The target is an SD-repeat containing protein B domain-containing protein from unclassified Gemmatimonadota.

Target sequence: MPPPPPESPPTGINYANGIVFEDLDGNGLRDPFAGEMGLEGWTVELWWNGQILASTTTDVDGRYQFLNLGNTTYSLCLGSTGGYNETYPVASMSSVSACGSAGALGYTWTFSGVFQQMFPGVFGEMLP

Starting nanobody binder, numbered sequentially along the chain: QVQLQESGGGSVQAGGSLRLSCVASGSGAIIFQTDWYRQAPGKQRELVAGILIDDRIGYGDFVKGRFTISRDNAKNTVYLQMDSLKPEDTAVYYCAALAFNLRGLPSDYWGHGTQVTVSS

Backbone model:
């Protein structure tokens, strides 16, 4: 008998959407008129049960999406910050969690219930 | 999907006060950030104030404690209380939102603007 396939979460109707944006003045707000644009080509990782379940890259406007998520606990983390400092999320927020080493922050949350839910994963990044 | 409607603009003497309202409508959207911007004739549009879904607030430097942004989630309304108004505050004030639509990527939405005129 072959070994069972690796565990995977249930799939479902939930999703996570997000944006990675450049925060030029470190205030955590996204202001496109101040040149605080989305950051293209950044890797966003969806984690489940301590493992990367999926990853994607941000589009030209810094946006990303993970679809077909089940009722379980997920985490979102950036794959690399390329020397940027993260200004959003902040440690005091609900659903914020540590990502890997070096104090990078991301999100951990749980979908539950019978209605479609969406988690908004926003990352603000500032050059030192 | 998201529609924003400003109200509360008008004319006031210097030193006066106005309260702007931005009512958001649209089914299924999550609004991450709601902002007030302003644009005076011949000037670039500039951020006045913003409020995030987690209640963090930011202001443009020129505000200097004169304006206060707030939100009433039950009414889907964001307010800008403007006190100690000066003639240089004369501008069209716009409500803007970064919102996450159902099954869509996050997008920016804008109201049509409301005129604020401060006479000396």
């Amino acid at each position: 008998m072959p070994p069972p396939p690796p565990e995977s979460p249930p799939t479902g109707i939930n999703y996570a959407n997000g944006i990675v944006f450049e925060d030029l003045d470190g205030n955590g707000l996204r202001d496109p008129f101040a040149g605080e644009m989305g950051l293209e080509g950044w890797t966003v990782e969806l984690w489940w049960n301590g493992q990367i379940l999926a990853s994607t890259t941000t589009d030209v406007d810094g946006r990303y999406q993970f679809l077909n998520l089940g009722n379980t606990t997920y985490s979102l983390c950036l794959g690399s910050t390329g020397g940027y400092n993260e200004t959003y999320p902040v440690a005091s927020m609900s659903s914020v969690s540590a990502c890997g080493s070096a104090g990078a922050l991301g999100y951990t949350w749980t979908f539950s219930g019978v209605f479609q839910q969406m988690f908004p994963g926003v990352f603000g990044e500032m050059l030192p | 999907q998201v529609q924003l409607q400003e109200s509360g603009g008008g004319s006031v003497q210097a030193g006066g006060s106005l309260r702007l309202s931005c009512v958001a409508s649209g089914s299924g959207a999550i609004i991450f950030q709601t902002d007030w911007y302003r644009q005076a004739p011949g000037k670039q549009r500039e951020l006045v104030a913003g409020i995030l879904i987690d209640d963090r607030i930011g202001y443009g430097d020129f505000v200097k404690g004169r304006f206060t942004i707030s939100r009433d989630n039950a009414k889907n309304t964001v307010y800008l209380q403007m006190d100690s108004l000066k003639p240089e505050d004369t501008a069209v004030y716009y409500c803007a939102a970064l919102a996450f639509n159902l099954r869509g990527l996050p997008s920016d939405y804008w109201g049509h603007g409301t005129q604020v005129t401060v006479s000396s």

Binding was never measured, and every structure and effect described here is a computational prediction.

## Round 1: Phe32Leu and Asn101Ser

Binder Phe32 in CDR1 lay against target Tyr88 and Val122, while Asn101 in CDR3 made a backbone hydrogen bond to target Tyr15. With leucine and serine in their places, computed binding went down, and the starting design remained the baseline. Leu32 touched only Val122, and Ser101 held no steady contact. Losing either the ring's reach or the backbone bond could explain the drop.

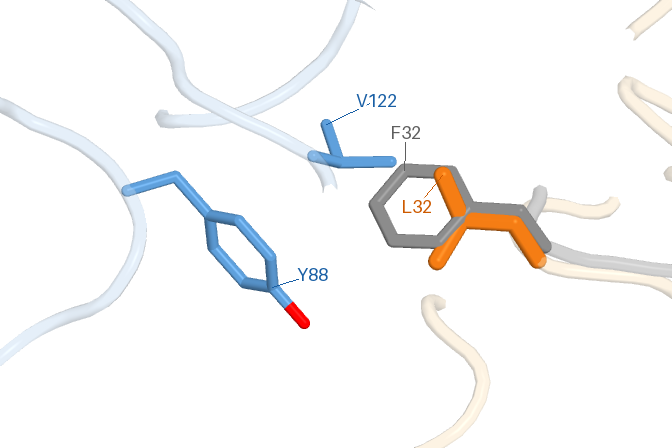
Phe32Leu with target Tyr88 and Val122; close-ups show the old side chain in gray, the new one in orange and target residues in blue. Dashes in these pictures mark polar contacts in a single prediction; the text counts only contacts that most of the models share.

## Round 2: Gly58Thr

Binder Gly58 in CDR2 only grazed target Leu29. Threonine there improved predicted binding and was carried forward. Thr58 hydrogen-bonded to target Asn27, and binder Leu52 settled against target Gly28, although contacts with target Leu29, Tyr88 and Val90 were lost elsewhere. A small polar side chain probably suited this loop by offering a bond that glycine could not.

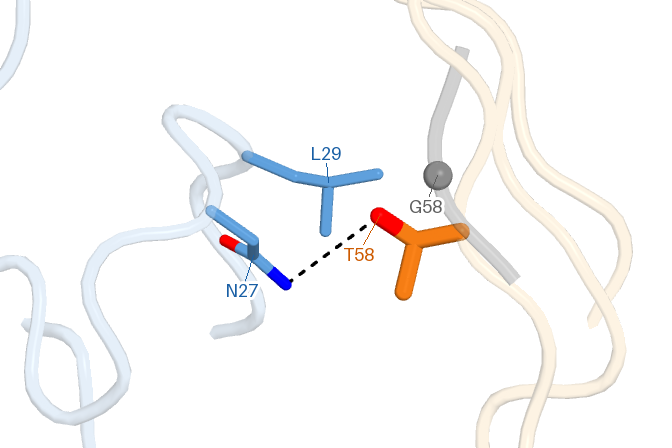
Gly58Thr with target Asn27 and Leu29.

## Round 3: Phe32His and Phe100Met

Binder Phe32 touched target Tyr88 and Val122, and Phe100 in CDR3 covered target Asn17, Gly18, Met118, Pro120 and Val122. Changing them to histidine and methionine brought a predicted gain, giving a new baseline. His32 kept both partners, Met100 touched Met118, Pro120 and Val122, and binder Leu102 reached target Gln116. Flexible methionine may have fitted this nonpolar patch better than a rigid ring, but neither substitution was tested alone.

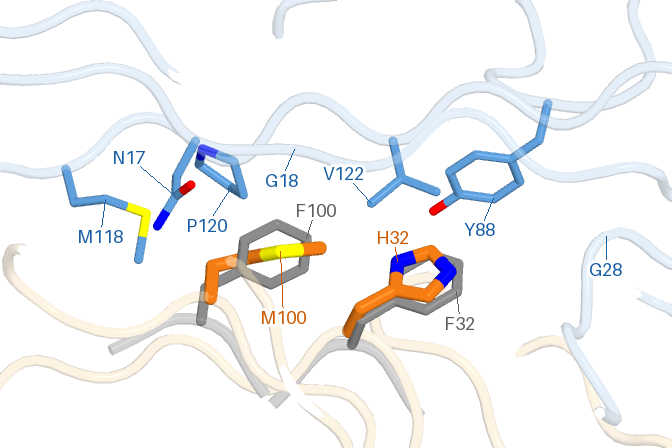
Phe100Met and Phe32His with target Asn17, Gly18, Gly28, Tyr88, Met118, Pro120 and Val122.

## Round 4: Gly104Glu

Binder Gly104 in CDR3 hydrogen-bonded through its backbone to target Asn17. Glutamate was predicted to be harmless but no better, and was not kept. The backbone bond survived, and binder Leu47 picked up target Leu29. The new side chain found no partner, suggesting that this position worked through its main chain.

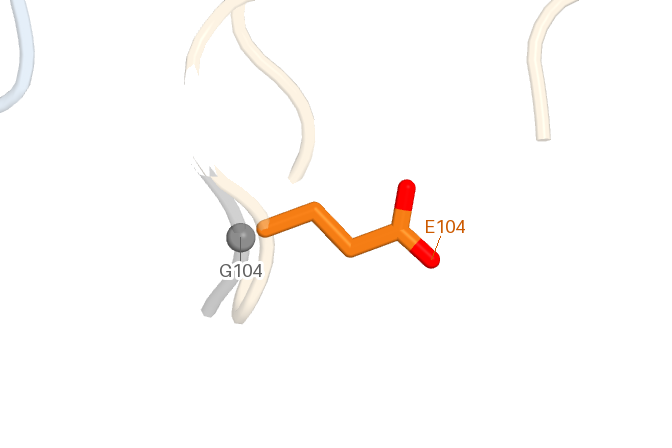
Gly104Glu, with no target residue near enough to be drawn.

## Round 5: Gly50Tyr and Arg103Asp

Binder Gly50 in CDR2 brushed target Leu29, and Arg103 in CDR3 made a backbone hydrogen bond to target Tyr15. Introducing tyrosine and aspartate caused a large predicted loss, so the baseline stood. The binder could no longer be placed reliably, leaving no contacts to interpret. A bulky ring at a glycine site may have crowded the Leu29 loop, though this round could not separate that from the charge reversal.

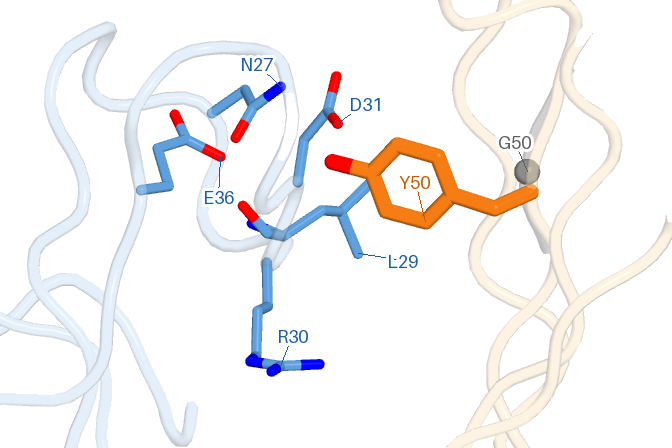
Gly50Tyr with target Asn27, Leu29, Arg30, Asp31 and Glu36.

## Round 6: Arg56His and Pro106Tyr

Binder Arg56 in CDR2 rested on target Tyr88 and Val90. Pro106 in CDR3 touched target Asn17, Gly18 and Arg63, with a backbone hydrogen bond to Arg63. The predicted effect of histidine and tyrosine was negative, and both were dropped.

His56 bonded to the backbone of target Asn27, while binder Thr58 lost its bond to that residue. Tyr106 kept the Arg63 bond and lay on target Gly18, Ile19 and Val122, and binder Met100 lost Val122. The new rings may have displaced useful contacts made by their neighbors.

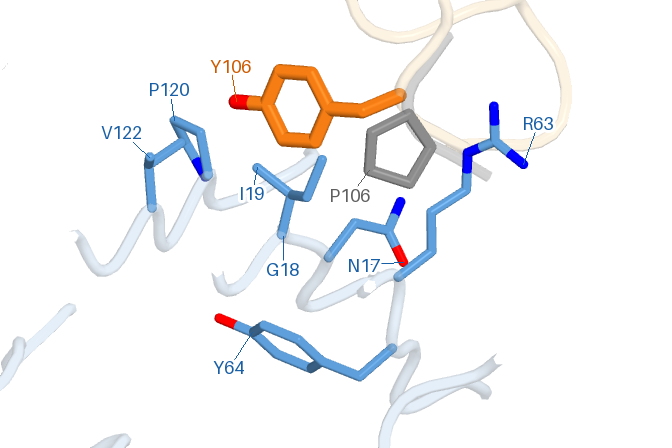
Pro106Tyr with target Asn17, Gly18, Ile19, Arg63, Tyr64, Pro120 and Val122.

## Round 7: Arg56Pro

Binder Arg56, still against target Tyr88 and Val90, was next changed to proline. Predicted binding was essentially unchanged, and arginine stayed. Pro56 made no lasting contact, so the arginine's packing had probably contributed little.

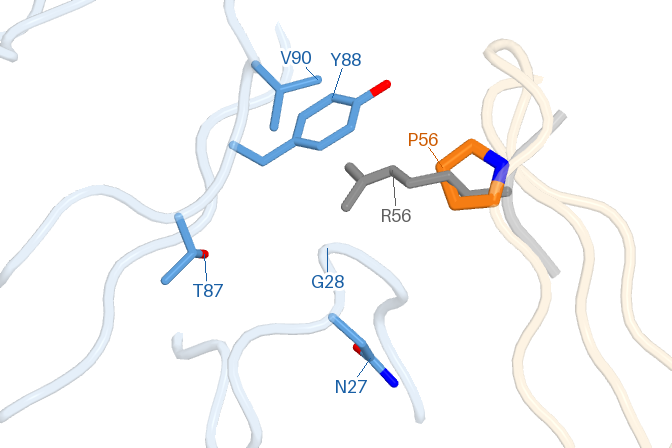
Arg56Pro with target Asn27, Gly28, Thr87, Tyr88 and Val90.

## Round 8: Arg103Gly and Pro106Ile

Binder Arg103 held target Tyr15 through its backbone, and Pro106 touched target Asn17 and Gly18 and bonded to Arg63. With glycine and isoleucine, computed binding went up, and this design became the baseline.

Gly103 kept the Tyr15 bond. Ile106 packed against Gly18 and Arg63, and its backbone now bonded to Asn17 instead of Arg63. Binder Met100 gained target Tyr15 and Phe119 but lost Val122, and the bond from binder Thr58 to target Asn27 disappeared. Replacing proline frees a backbone NH, and a moderately sized side chain may have let CDR3 lie better along the target strand. The share due to Gly103 remained unknown.

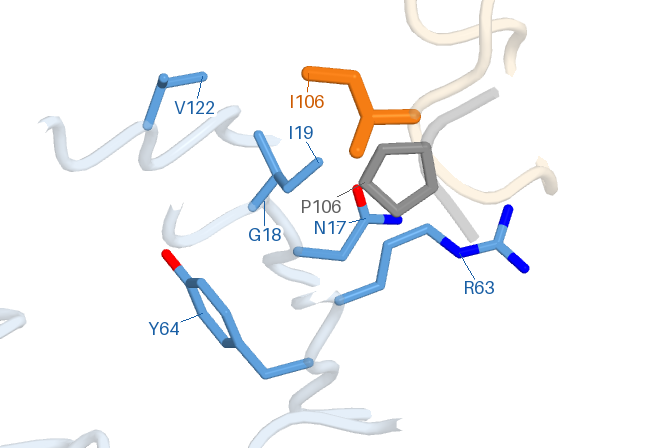
Pro106Ile with target Asn17, Gly18, Ile19, Arg63, Tyr64 and Val122.

## Round 9: His32Phe and Met100Phe

Binder His32 touched target Tyr88 and Val122, while Met100 contacted target Tyr15, Asn17, Met118, Phe119 and Pro120. Restoring both phenylalanines was predicted to be harmful, and the baseline was retained. Phe32 kept the same partners, but Phe100 traded Tyr15 and Phe119 for Gly18 and Val122. Hydrogen bonds from binder Asp54 to target Tyr88 and from binder Gly104 to target Tyr15 were lost. As in round 3, histidine and methionine seemed the better-fitting pair, without either earning separate credit.

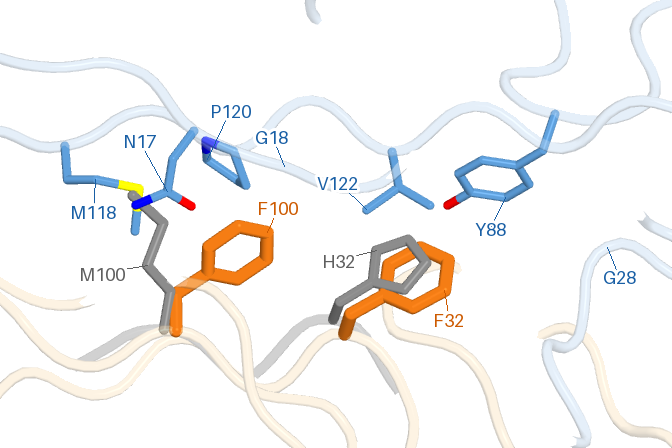
Met100Phe and His32Phe with target Asn17, Gly18, Gly28, Tyr88, Met118, Pro120 and Val122.

## Round 10: Arg56Gly and Ser107Arg

In this baseline, binder Arg56 bonded to the backbone of target Asn27, and Ser107 in CDR3 skimmed target Arg63. The predicted effect of glycine and arginine was neutral, so neither was adopted. Gly56 had no steady partner, and Arg107 scarcely reached Arg63. Both positions appeared peripheral.

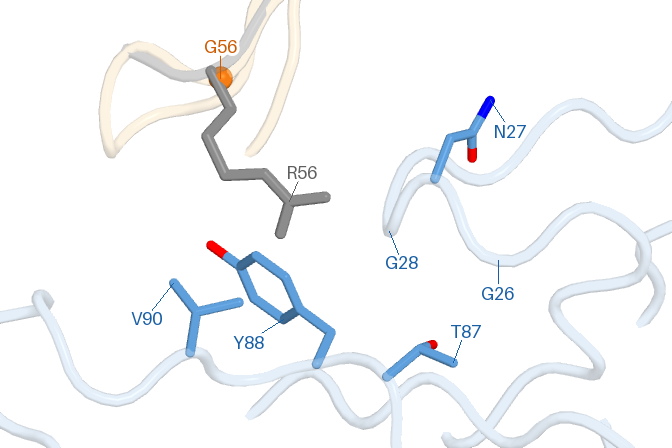
Arg56Gly with target Gly26, Asn27, Gly28, Thr87, Tyr88 and Val90.

## Round 11: Ile53Thr and Asp54Phe

In CDR2, binder Ile53 lightly touched target Tyr88, while Asp54 hydrogen-bonded to Tyr88 and packed against target Met93. Threonine and phenylalanine reduced predicted binding and were discarded. Thr53 made no steady contact, and Phe54 kept only Met93. Phenylalanine cannot replace a carboxylate as a hydrogen-bond acceptor, a plausible cost, although Thr53 may also have mattered.

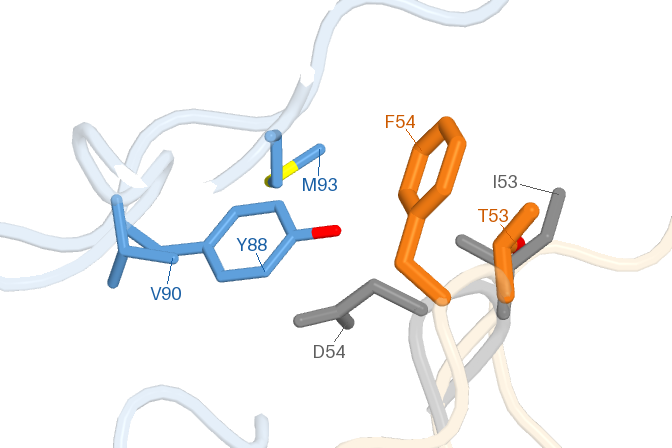
Asp54Phe and Ile53Thr with target Tyr88, Val90 and Met93.

## Round 12: Gly104Tyr

Binder Gly104 now made backbone hydrogen bonds to both target Tyr15 and Asn17. Tyrosine left computed binding about level, and glycine stayed. Tyr104 retained only the Asn17 bond, while binder Leu102 gained contact with Tyr15. With the earlier glutamate result, this suggested that very different side chains could preserve the bond to Asn17.

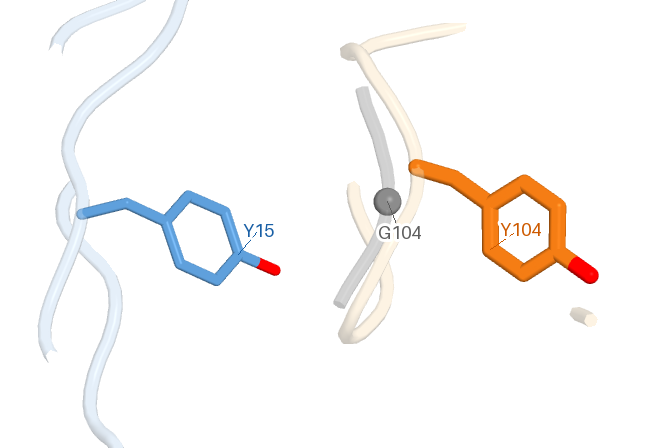
Gly104Tyr with target Tyr15.

## Round 13: Leu52Tyr

Binder Leu52 in CDR2 made glancing contact with target Gly28, Leu29 and Tyr88. When it became tyrosine, predicted binding fell sharply, and the substitution was rejected.

Yet Tyr52 packed against all three and hydrogen-bonded to the backbone of target Gly28, Leu29 and Arg30. Binder Asp54 lost its bond to Tyr88, perhaps because the larger ring wedged CDR2 out of position. The contacts did not explain so large a loss, and they showed why added interactions need not mean a better design.

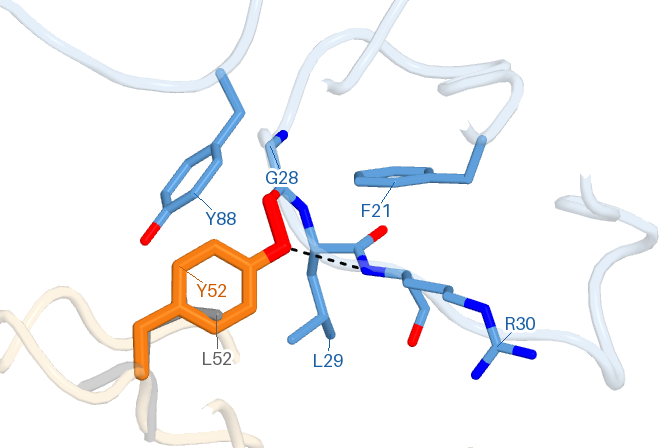
Leu52Tyr with target Phe21, Gly28, Leu29, Arg30 and Tyr88.

## Round 14: Ile30Thr and Gly50Asp

Binder Ile30 in CDR1 packed against target Met118 and Pro120, and Gly50 brushed target Leu29. Threonine and aspartate were predicted to be very harmful, leaving the baseline in place.

Thr30 hardly touched its partners, Asp50 pressed on Leu29, and binder Met100 lost target Tyr15 and Phe119. Weaker nonpolar packing and a charge against leucine were both plausible costs. Both designs that replaced Gly50 fared badly, but each carried a second substitution.

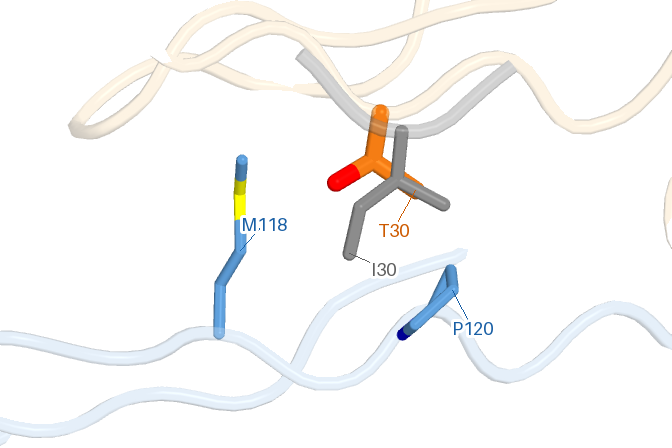
Ile30Thr with target Met118 and Pro120.

## Round 15: Gly103Asp

Binder Gly103 bonded to target Tyr15 through its backbone. Aspartate brought neither a predicted gain nor a loss and was not carried forward. Asp103 kept that bond and added one to target Gln116, while binder Gly104 lost its bond to Tyr15, possibly an even trade. This tolerance pointed to Tyr50 as the likelier problem in round 5, though the baseline had since changed.

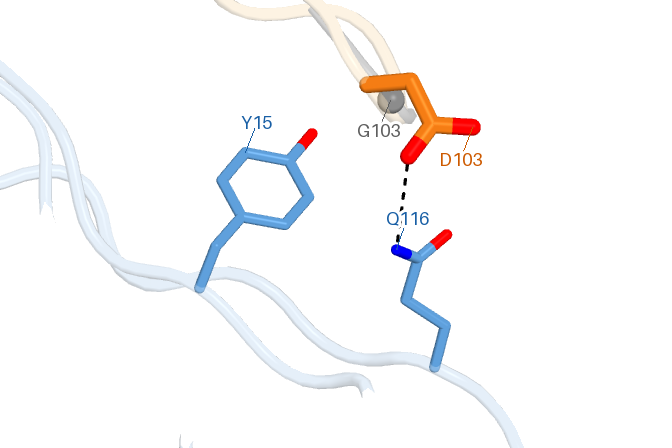
Gly103Asp with target Tyr15 and Gln116.

## Round 16: Arg56Gly

Binder Arg56, bonded to the backbone of target Asn27, was replaced by glycine alone. Predicted binding held steady, as did the baseline. Gly56 made no lasting contact, supporting the inference from rounds 7 and 10 that this side chain was dispensable.

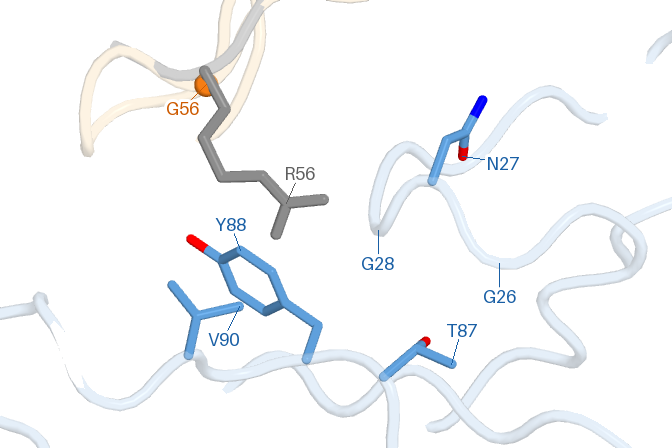
Arg56Gly with target Gly26, Asn27, Gly28, Thr87, Tyr88 and Val90.

## Round 17: Gly103Asn and Leu105Ile

Binder Gly103 held its backbone bond to target Tyr15, and Leu105 in CDR3 lay across target Asn17, Arg63 and Gln65. With asparagine and isoleucine, computed binding went down, and neither was kept.

Both new residues only grazed the target, and binder Met100, Asn101 and Leu102 also lost contacts. Since position 103 had accepted the similarly sized aspartate, Ile105 was the likelier cause, though it was not isolated. Its branch close to the backbone may have unsettled CDR3.

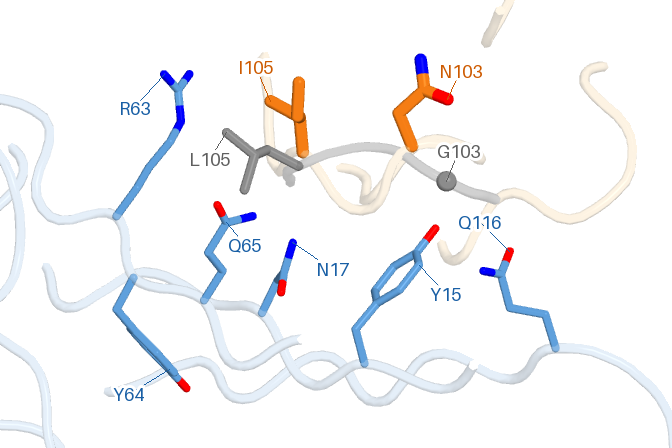
Leu105Ile and Gly103Asn with target Tyr15, Asn17, Arg63, Tyr64, Gln65 and Gln116.

## The final design and what the target favors

The best design came from round 8 and carried Phe32His, Gly58Thr, Phe100Met, Arg103Gly and Pro106Ile. Its predicted binding was greatly improved over the start, and its interface was modelled with confidence.

Final sequence: QVQLQESGGGSVQAGGSLRLSCVASGSGAIIHQTDWYRQAPGKQRELVAGILIDDRITYGDFVKGRFTISRDNAKNTVYLQMDSLKPEDTAVYYCAALAMNLGGLISDYWGHGTQVTVSS

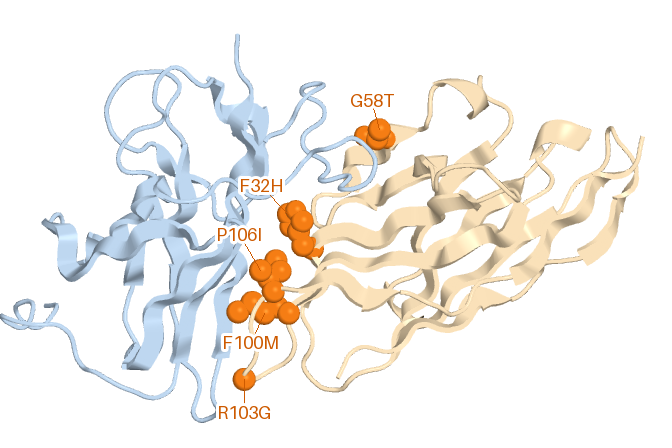
The whole final complex, with the target in pale blue, the binder in pale orange and side chains that differ from the start as orange spheres.

The predictions favored a CDR3 whose backbone bonded to target Tyr15 and Asn17 through binder positions 101, 103, 104 and 106. Around it, they favored aliphatic side chains: binder Ile30 and Met100 on the target Met118 to Pro120 patch, and Leu105 and Ile106 by target Arg63. Binder His32 supplied a ring against target Tyr88 and Val122, with Asp54 as a polar partner for Tyr88. Most of these preferences came from paired substitutions. Small, polar Thr58 helped on its own, although its bond to target Asn27 did not persist.

The target's Arg30 to Phe33 loop was held by binder residues that were never varied: Gln33 bonded to Arg30, Asp108 formed a salt bridge with it, Tyr37 bonded to Asp31, and framework Tyr37, Arg45 and Trp110 packed against Phe33.

Binder positions 56, 103 and 104 tolerated varied side chains. The predictions argued most clearly against tyrosine at 52 and, less directly, against bulk or charge at 50, a polar residue at 30, a large ring at 54 or 106, and isoleucine at 105.